Reading the interface between a minibinder and a bacterial CBS domain-containing protein

The starting design is a 74-residue helical minibinder that lies against a mostly helical patch of a bacterial CBS domain-containing protein.

Target sequence: MPIGEICNREVVVADTSLSVTEAAGLMRTHHVGDLVIVEDRGGRRHPVGILTDRDIAVEVVAAGVNPEALTAGDIMAAELATLGESEGLYEALRYMRDKGVRRMPVVDGDGALVGILTLDDLLTLFAEELTNVAKLLSRERQHETDVRR

Starting binder sequence: HSEFIRIMRELAELIIDVLLKFNDDREFRERLRRVREAFRRAPGDEEAFAEAIEEFLDVARDNPDYRDIFRRVQ

Modelled complex:
């Protein structure tokens, strides 16, 4: 199953010039813990970073920096990893592990934003799959024991 | 059948590697490593594989970070 079919398409976005205070405001208003930072290219939004509430807490509040003096671009991670919308779930999980990140923007063939995928989304799907396998094998084991008698 | 079990074992090991990557709790990591070894010890043994899955789910449900995810699937 391509990850574009399961990613969250309701993504709260902001540009790099948004102040940290305004970014926190968006998180509060939209009830989200992260923003995808984008640049507009040809009427399409291209992700260039992610800003999280943890980034604000750690890099701004804990550091004692004035949040009105900083922008999303100033504190977002320097490297952005993304996933292509046609990639499979297993490849996405491997890539998140290898990159050490819990969420990634999902992009189309041009690099424009399609949605966001989280590790929790993947873990939920795979946990369900493993549970179903365990239930199937347990039913077969019980049936086999009954017949052998 | 054996190919299906092999694929599911690889998935379980990948999930464990992911959880080990993102967790520093020593006891949780020790339990995960034991489950990973359980998956490796008996390739092709469906009963052992099912038991290893159940053990994995118990380990994950005991961790507050993953409890809600793995509890929902029962």
């Amino acid at each position: 199953m391509p990850i574009g079919e399961i990613c969250n398409r309701e993504v709260v976005v902001a540009d790099t010039s948004l102040s940290v205070t305004e970014a926190a405001g968006l998180m509060r208003t939209h009830h989200v813990g992260d923003l995808v930072i984008v640049e507009d290219r040809g009427g399409r939004r291209h992700p260039v970073g992610i800003l999280t509430d943890r980034d604000i807490a750690v890099e701004v509040v804990a550091a004692g920096v004035n949040p009105e003096a900083l922008t999303a671009g100033d504190i977002m991670a320097a490297e952005l990893a993304t996933l292509g919308e046609s990639e499979g779930l297993y490849e996405a999980l491997r890539y998140m592990r290898d990159k050490g990140v819990r969420r990634m923007p999902v992009v189309d063939g041009d690099g424009a934003l399609v949605g966001i995928l989280t590790l929790d989304d993947l873990l939920t799907l795979f946990a369900e799959e493993l549970t179903n396998v365990a239930k199937l094998l347990s039913r077969e084991r019980q049936h086999e024991t009954d017949v052998r008698r | 059948h054996s190919e299906f079990i092999r694929i599911m074992r690889e998935l379980a090991e990948l999930i464990i590697d992911v959880l080990l990557k993102f967790n520093d709790d020593r006891e949780f990591r020790e339990r995960l490593r034991r489950v990973r070894e359980a998956f490796r010890r008996a390739p092709g043994d469906e009963e052992a594989f099912a038991e290893a899955i159940e053990e994995f789910l118990d380990v994950a449900r005991d961790n507050p970070d993953y409890r809600d995810i793995f509890r929902r699937v029962q």

The binder's first helix runs along the target from Val133, past Leu130, Phe126 and Leu93, to the loop at Gly100 to Arg102. Its third helix covers the stretch from Leu130 to Arg141, and its C-terminal loop rests around Leu123 and Ala127. Below, residues numbered up to 74 are the binder's, and higher numbers are the target's.

All structures and effects on binding are computed estimates, untested by experiment. Each round alters the baseline, the best design so far, and is judged against it.

In round 1, the binder is altered by Leu14Lys and Glu47Lys, and its predicted grip loosens greatly. Leu14 packs against the target's Leu93, Arg94 and Arg97, whereas lysine gives up that packing and brings a positive charge near Arg94. Lys47 only grazes Arg141, on which the glutamate rested. Both substitutions put lysine beside arginine, so repulsion is a plausible cost.

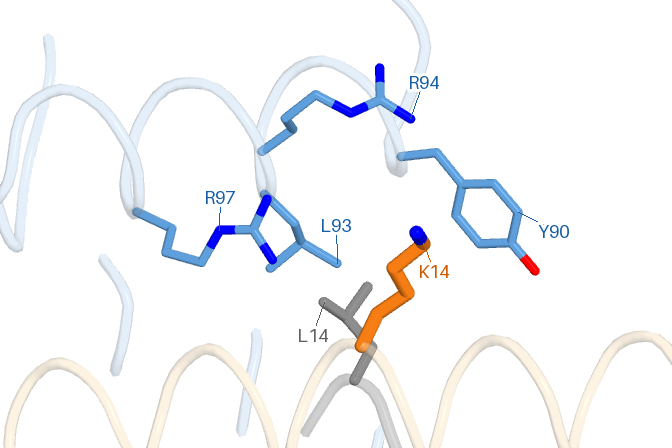
Leu14Lys beside Tyr90, Leu93, Arg94 and Arg97, with the old side chain gray, the new one orange and the target's residues blue. Only one of the repeated predictions is pictured each time, with dashes for its possible hydrogen bonds; only those that persist from model to model count as bonds in the text.

Round 2 makes Ile53Val and Tyr66Asp, and modelled engagement of the target is sharply reduced. The shorter valine keeps Leu130 and Ala134 but no longer reaches Val133. Asp66 trades the tyrosine's packing on Leu123 for a salt bridge with Arg102, while sitting near the like-charged Asp120. The new ion pair apparently cannot repay the losses.

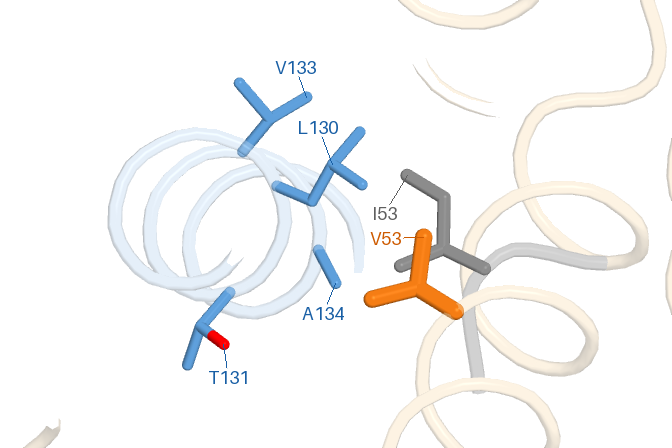
Ile53Val with the target's Leu130, Thr131, Val133 and Ala134.

In round 3, Glu54Ile and Tyr66Ile are predicted to weaken binding greatly. Glu54 scarcely meets the target to begin with, and neither isoleucine holds a lasting contact. Position 66 again loses Leu123, and Phe22 loses its backbone hydrogen bond to Arg102. Being hydrophobic seems insufficient at 66 without the tyrosine's reach.

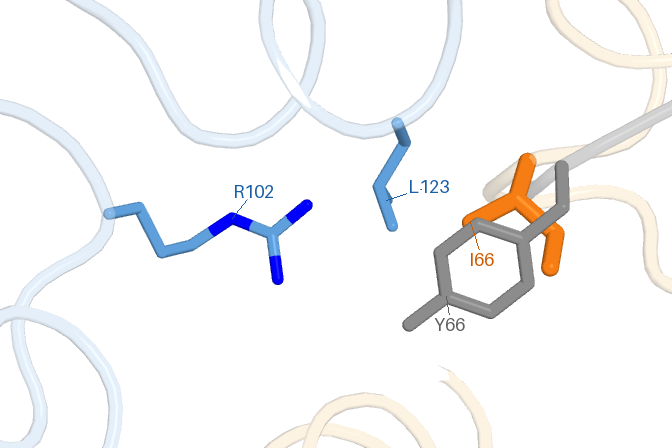
Tyr66Ile with the target's Arg102 and Leu123.

Round 4 combines Glu51Met, Phe70Ala and Val73Leu, which in the model strongly disfavor complex formation. Leu73 keeps the valine's partners, and Met51 drops a marginal touch on Arg141. Ala70, however, loses the ring's contact with Ala127, while neighboring Tyr66 leaves Leu123 and Ile69 leaves Asp120. Phe70 may help seat the whole loop, though it is not changed alone.

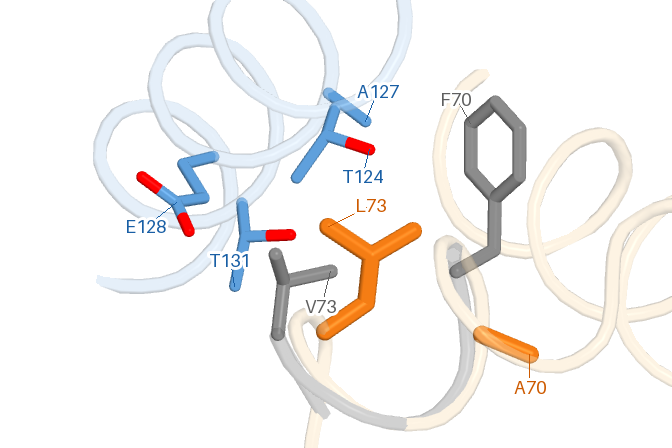
Val73Leu and Phe70Ala with the target's Thr124, Ala127, Glu128 and Thr131.

Following Phe22Asn and Gln74Tyr in round 5, the complex is predicted to be far less stable. Phe22 spreads over Gly100, Val101, Arg102 and Leu119, and its backbone hydrogen-bonds to Arg102. The small, polar asparagine retains only packing on Arg102. Tyr74 settles on Thr131, which the glutamine merely brushed, but this seems a poor exchange for the ring at 22.

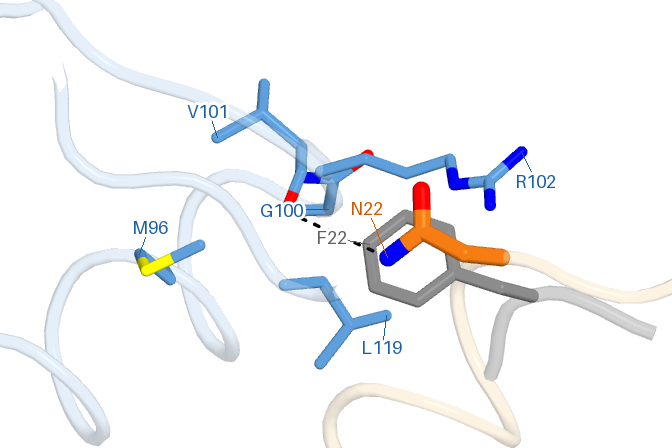
Phe22Asn with the target's Met96, Gly100, Val101, Arg102 and Leu119.

Round 6 introduces Glu47Asp, Leu57Ile and Phe70Arg, and the computed hold on the target becomes much weaker. Asp47 adds a salt bridge with Arg141, and Ile57 finds Ala127, both seemingly useful. Arg70, though, has no settled partner, and Ile69 again leaves Asp120. The resemblance to round 4 points toward the missing Phe70.

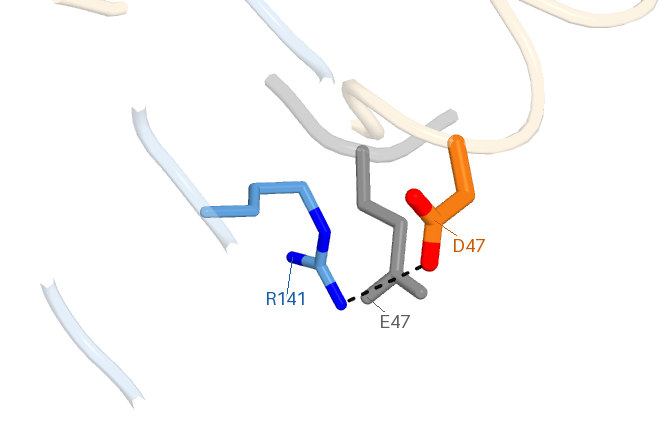
Glu47Asp with the target's Arg141.

With Met8Tyr, Phe22Gln and Leu57Tyr in round 7, predicted engagement is reduced. Tyr8 hydrogen-bonds to Glu129 and adds packing on Leu130. Tyr57 reaches much further than the leucine, packing on Leu130 and Thr131 and hydrogen-bonding to Ala127 and Thr131. Gln22 bonds to the backbone of Val101 but surrenders all the ring's packing, which may outweigh these gains.

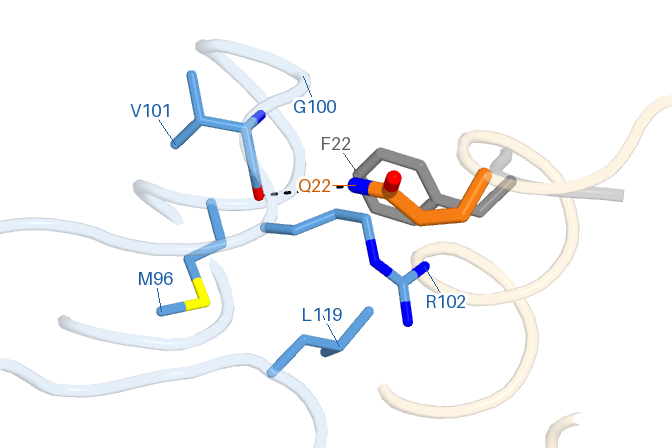
Phe22Gln with the target's Met96, Gly100, Val101, Arg102 and Leu119.

In round 8, Asp17Glu and Phe49Arg are expected to weaken binding severely. Glutamate keeps the aspartate's charge yet loses its salt bridge with Arg97, a reminder that ion pairs depend on geometry. Arg49 abandons the phenylalanine's packing on Leu137, a nonpolar surface with little to offer a charge. Either loss could be responsible.

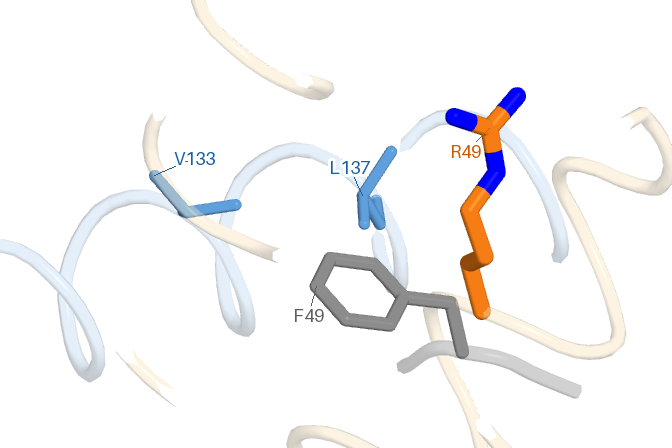
Phe49Arg with the target's Val133 and Leu137.

Round 9 pairs Leu14Phe with Glu47Asp, which seem to disfavor the modelled complex. Phe14 keeps the leucine's partners and adds Tyr90, while Asp47 rests on Arg141, this time without a salt bridge. Elsewhere on the first helix, Ala12 loses Leu130 and Phe22 loses its backbone hydrogen bond. The larger ring may be nudging the helix out of place.

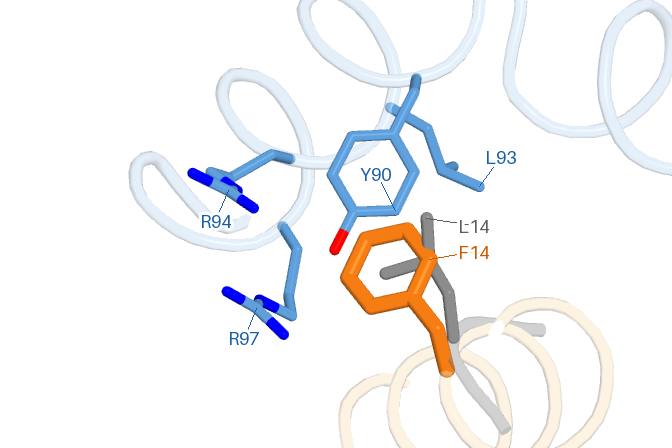
Leu14Phe with the target's Tyr90, Leu93, Arg94 and Arg97.

Following Leu14Tyr and Glu51Arg in round 10, the computed complex is much less stable. Tyr14 keeps Leu93 and Arg97 but loses Arg94, and Arg51 drops the glutamate's faint contact with Arg141. Ala12 and Phe22 suffer the same losses as in round 9, supporting the inference that an aromatic ring at 14 disturbs the helix.

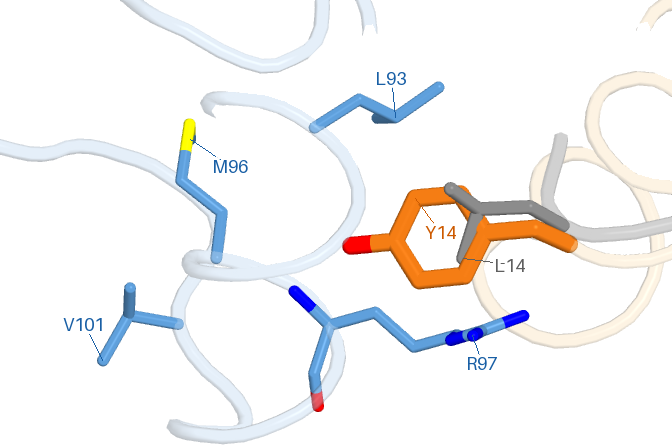
Leu14Tyr with the target's Leu93, Met96, Arg97 and Val101, the old binder laid onto the new pose.

Round 11 alters the binder by Met8Gln and Val73His, and its predicted grip tightens. Gln8 preserves the methionine's packing on Glu129 and Val133 and adds a hydrogen bond to Glu129, which Leu11 now also touches. His73 gives up Ala127 but stays on Glu128 and Thr131. Polar side chains plausibly suit these partly polar surroundings, though the credit cannot be divided. Both substitutions enter the baseline.

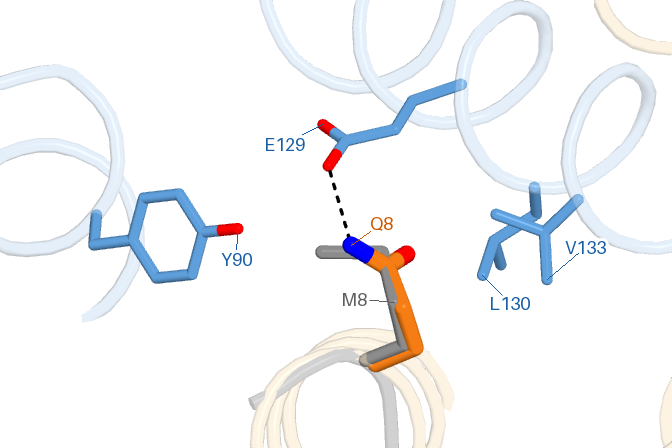
Met8Gln with the target's Tyr90, Glu129, Leu130 and Val133.

With Phe4Ile and Ala50Trp in round 12, modelled engagement falls. In the new baseline Phe4 covers Val133 and Leu136, whereas isoleucine hardly reaches Val133. Trp50 extends beyond the alanine's Leu137 to Ala134 and Arg141, but Glu46 loses Leu137, and Ile53 loses Val133 and Ala134. The bulky tryptophan may gain its contacts at its neighbors' expense.

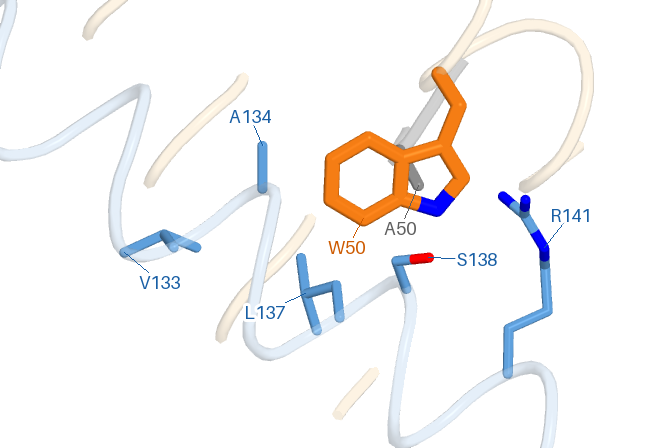
Ala50Trp with the target's Val133, Ala134, Leu137, Ser138 and Arg141.

In round 13, Ile5Leu, Leu19Thr and His73Phe are predicted to weaken binding greatly. Position 5 still rests on Leu137, position 19 still skims Leu123, and Phe73 adds Ala127 to the histidine's partners. Gln8 loses packing on Glu129 and Ile69 leaves Leu123, but other contacts appear. These modest shifts do not explain so large a drop.

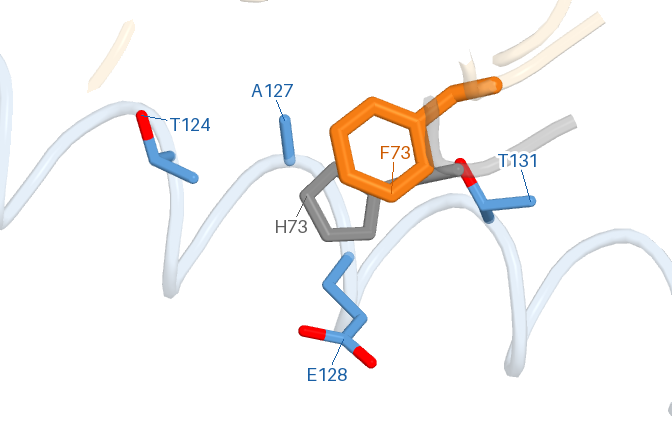
His73Phe with the target's Thr124, Ala127, Glu128 and Thr131.

Round 14 brings Leu11Thr, Glu47Ala and His73Ala, which leave predicted complex formation about the same. Thr11 keeps only Phe126, losing Tyr90, Glu129 and Leu130, although Leu14 picks up Tyr90. Position 47 remains marginal, and Ala73 touches Ala127 as well as the histidine's partners. Neither Leu11 nor His73 looks indispensable, unless the effects cancel. The baseline stays.

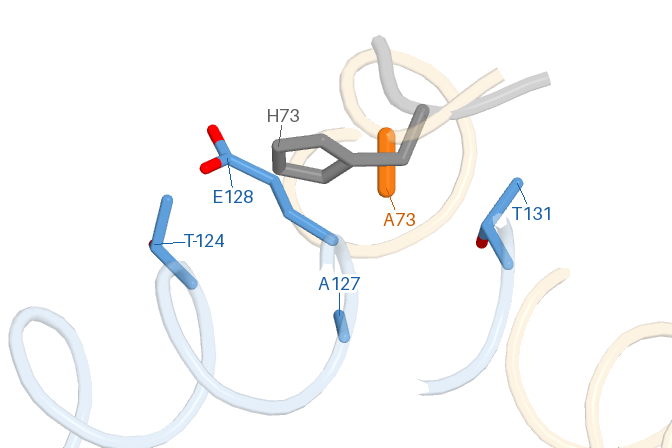
His73Ala with the target's Thr124, Ala127, Glu128 and Thr131.

Following Glu46Arg and Glu47Ser in round 15, the modelled complex is about equally stable. Arg46 keeps Leu137 and turns a like-charge encounter with Glu140 into a salt bridge, while Ser47 rests on Arg141. Ion pairs at an interface's edge often earn little because water competes for them, which may apply here. Neither substitution is kept.

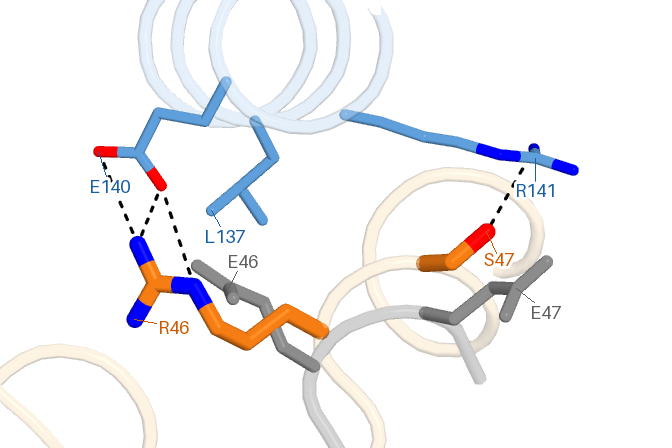
Glu46Arg and Glu47Ser with the target's Leu137, Glu140 and Arg141.

Round 16 makes Val18Ile and Ile53Ala, and the computed grip loosens. Ile18 meets the same Leu93, Arg97 and Leu119 as the valine. Ala53 touches Leu130 but gives up Val133 and Ala134, and Leu11 loses most of its partners. As in round 2, a smaller residue at 53 may leave this nonpolar patch underfilled.

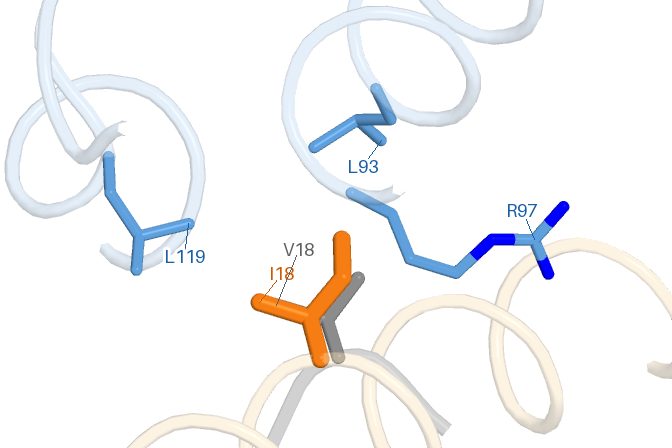
Val18Ile with the target's Leu93, Arg97 and Leu119.

With Gln8His, Val18Glu and Phe22Asp in round 17, predicted engagement drops steeply. The binder cannot be placed reliably, so its new contacts are unknown. In the baseline, Gln8 bonds to Glu129, and Val18 and Phe22 both lean on Leu119. Putting acids at those two nonpolar positions is a likely cause, since burying a charge means stripping away its water.

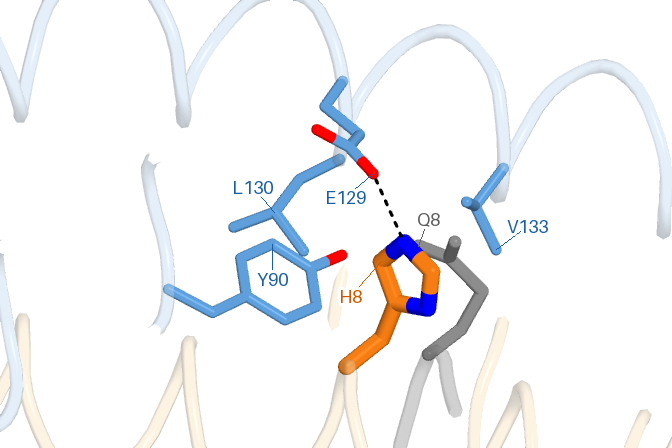
Gln8His, in an uncertain pose, with the target's Tyr90, Glu129, Leu130 and Val133.

In round 18, Phe22Val, Ala50Asn and Ile69Thr are predicted to weaken binding greatly. Val22 still meets Gly100, Val101 and Arg102 but falls short of Leu119. Asn50 stays on Leu137, Thr69 loses Asp120, and both Leu11 and Ala12 leave Leu130. Size may matter at 22 as well as hydrophobicity, though the two polar substitutions could contribute.

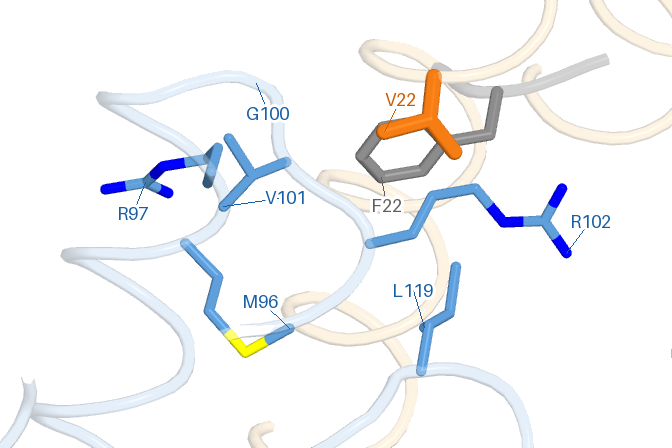
Phe22Val with the target's Met96, Arg97, Gly100, Val101, Arg102 and Leu119.

Round 19 combines Lys21Arg, Ile53Leu and Phe56Leu, which seem to favor the modelled complex. Where lysine only brushed the target, Arg21 packs on Arg97 and hydrogen-bonds to its backbone. Leu53 adds Leu130 to Val133 and Ala134, while Leu56 largely withdraws from Leu130. Ala12 also leaves Leu130, but Leu57 moves onto it, and Arg61 bonds to Thr131. Repacking and the new hydrogen bonds may both help, and all three substitutions are kept.

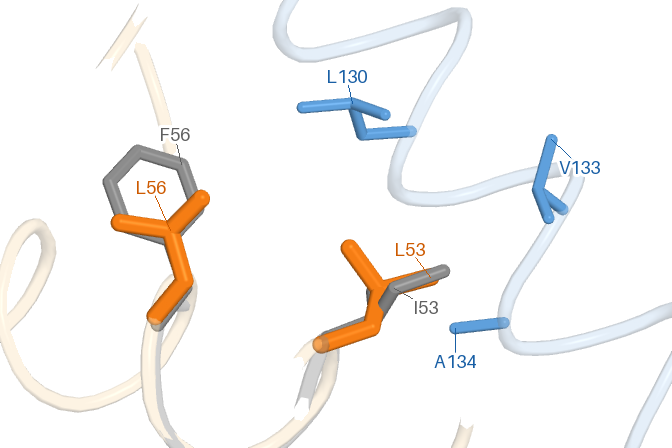
Ile53Leu and Phe56Leu with the target's Leu130, Val133 and Ala134.

This is the best design overall, carrying Met8Gln, Lys21Arg, Ile53Leu, Phe56Leu and Val73His. It is predicted to bind far better than the start, with a confidently modelled interface in which His73 now makes a backbone hydrogen bond to the target's Lys135.

Final binder sequence: HSEFIRIQRELAELIIDVLLRFNDDREFRERLRRVREAFRRAPGDEEAFAEALEELLDVARDNPDYRDIFRRHQ

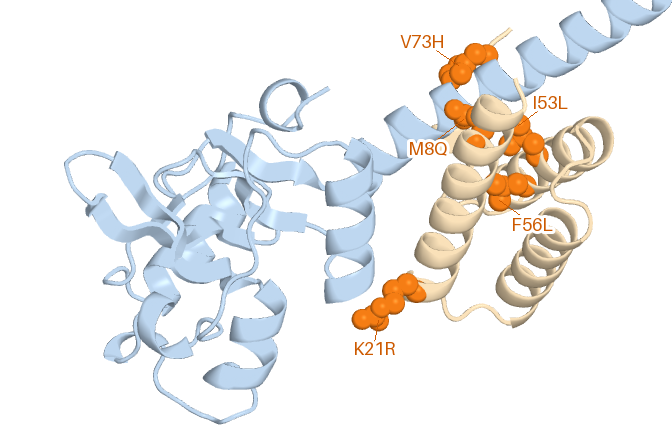
The whole final complex, with the target pale blue, the binder pale orange and side chains that differ from the start as orange spheres.

What the predictions favor against this target is well-fitted nonpolar packing, supported by polar contacts. Because substitutions always come in groups, each preference is an inference. On the first helix, they favor phenylalanine at 22 to span Leu119 and the Gly100 to Arg102 loop, with leucine at 14 and valine at 18 against Leu93 and Arg97. Along the target's Leu130 to Leu137 stretch, they favor leucine at 53, aromatic rings at 4 and 49, and a small residue at 50. In the binder's loop, Tyr66, Ile69 and Phe70 cover the surface around Leu123 and Ala127. The favored polar partners are Gln8 for Glu129, Asp17 and Arg21 for Arg97, and Arg61 for Thr131.

The predictions argue against smaller or polar residues at 22, lysine or aromatic rings at 14, shrinking 53, and removing the rings at 66 and 70. Positions 11, 46, 47 and 73 tolerate some substitutions. Above all, they disfavor giving up established packing for a new salt bridge or hydrogen bond.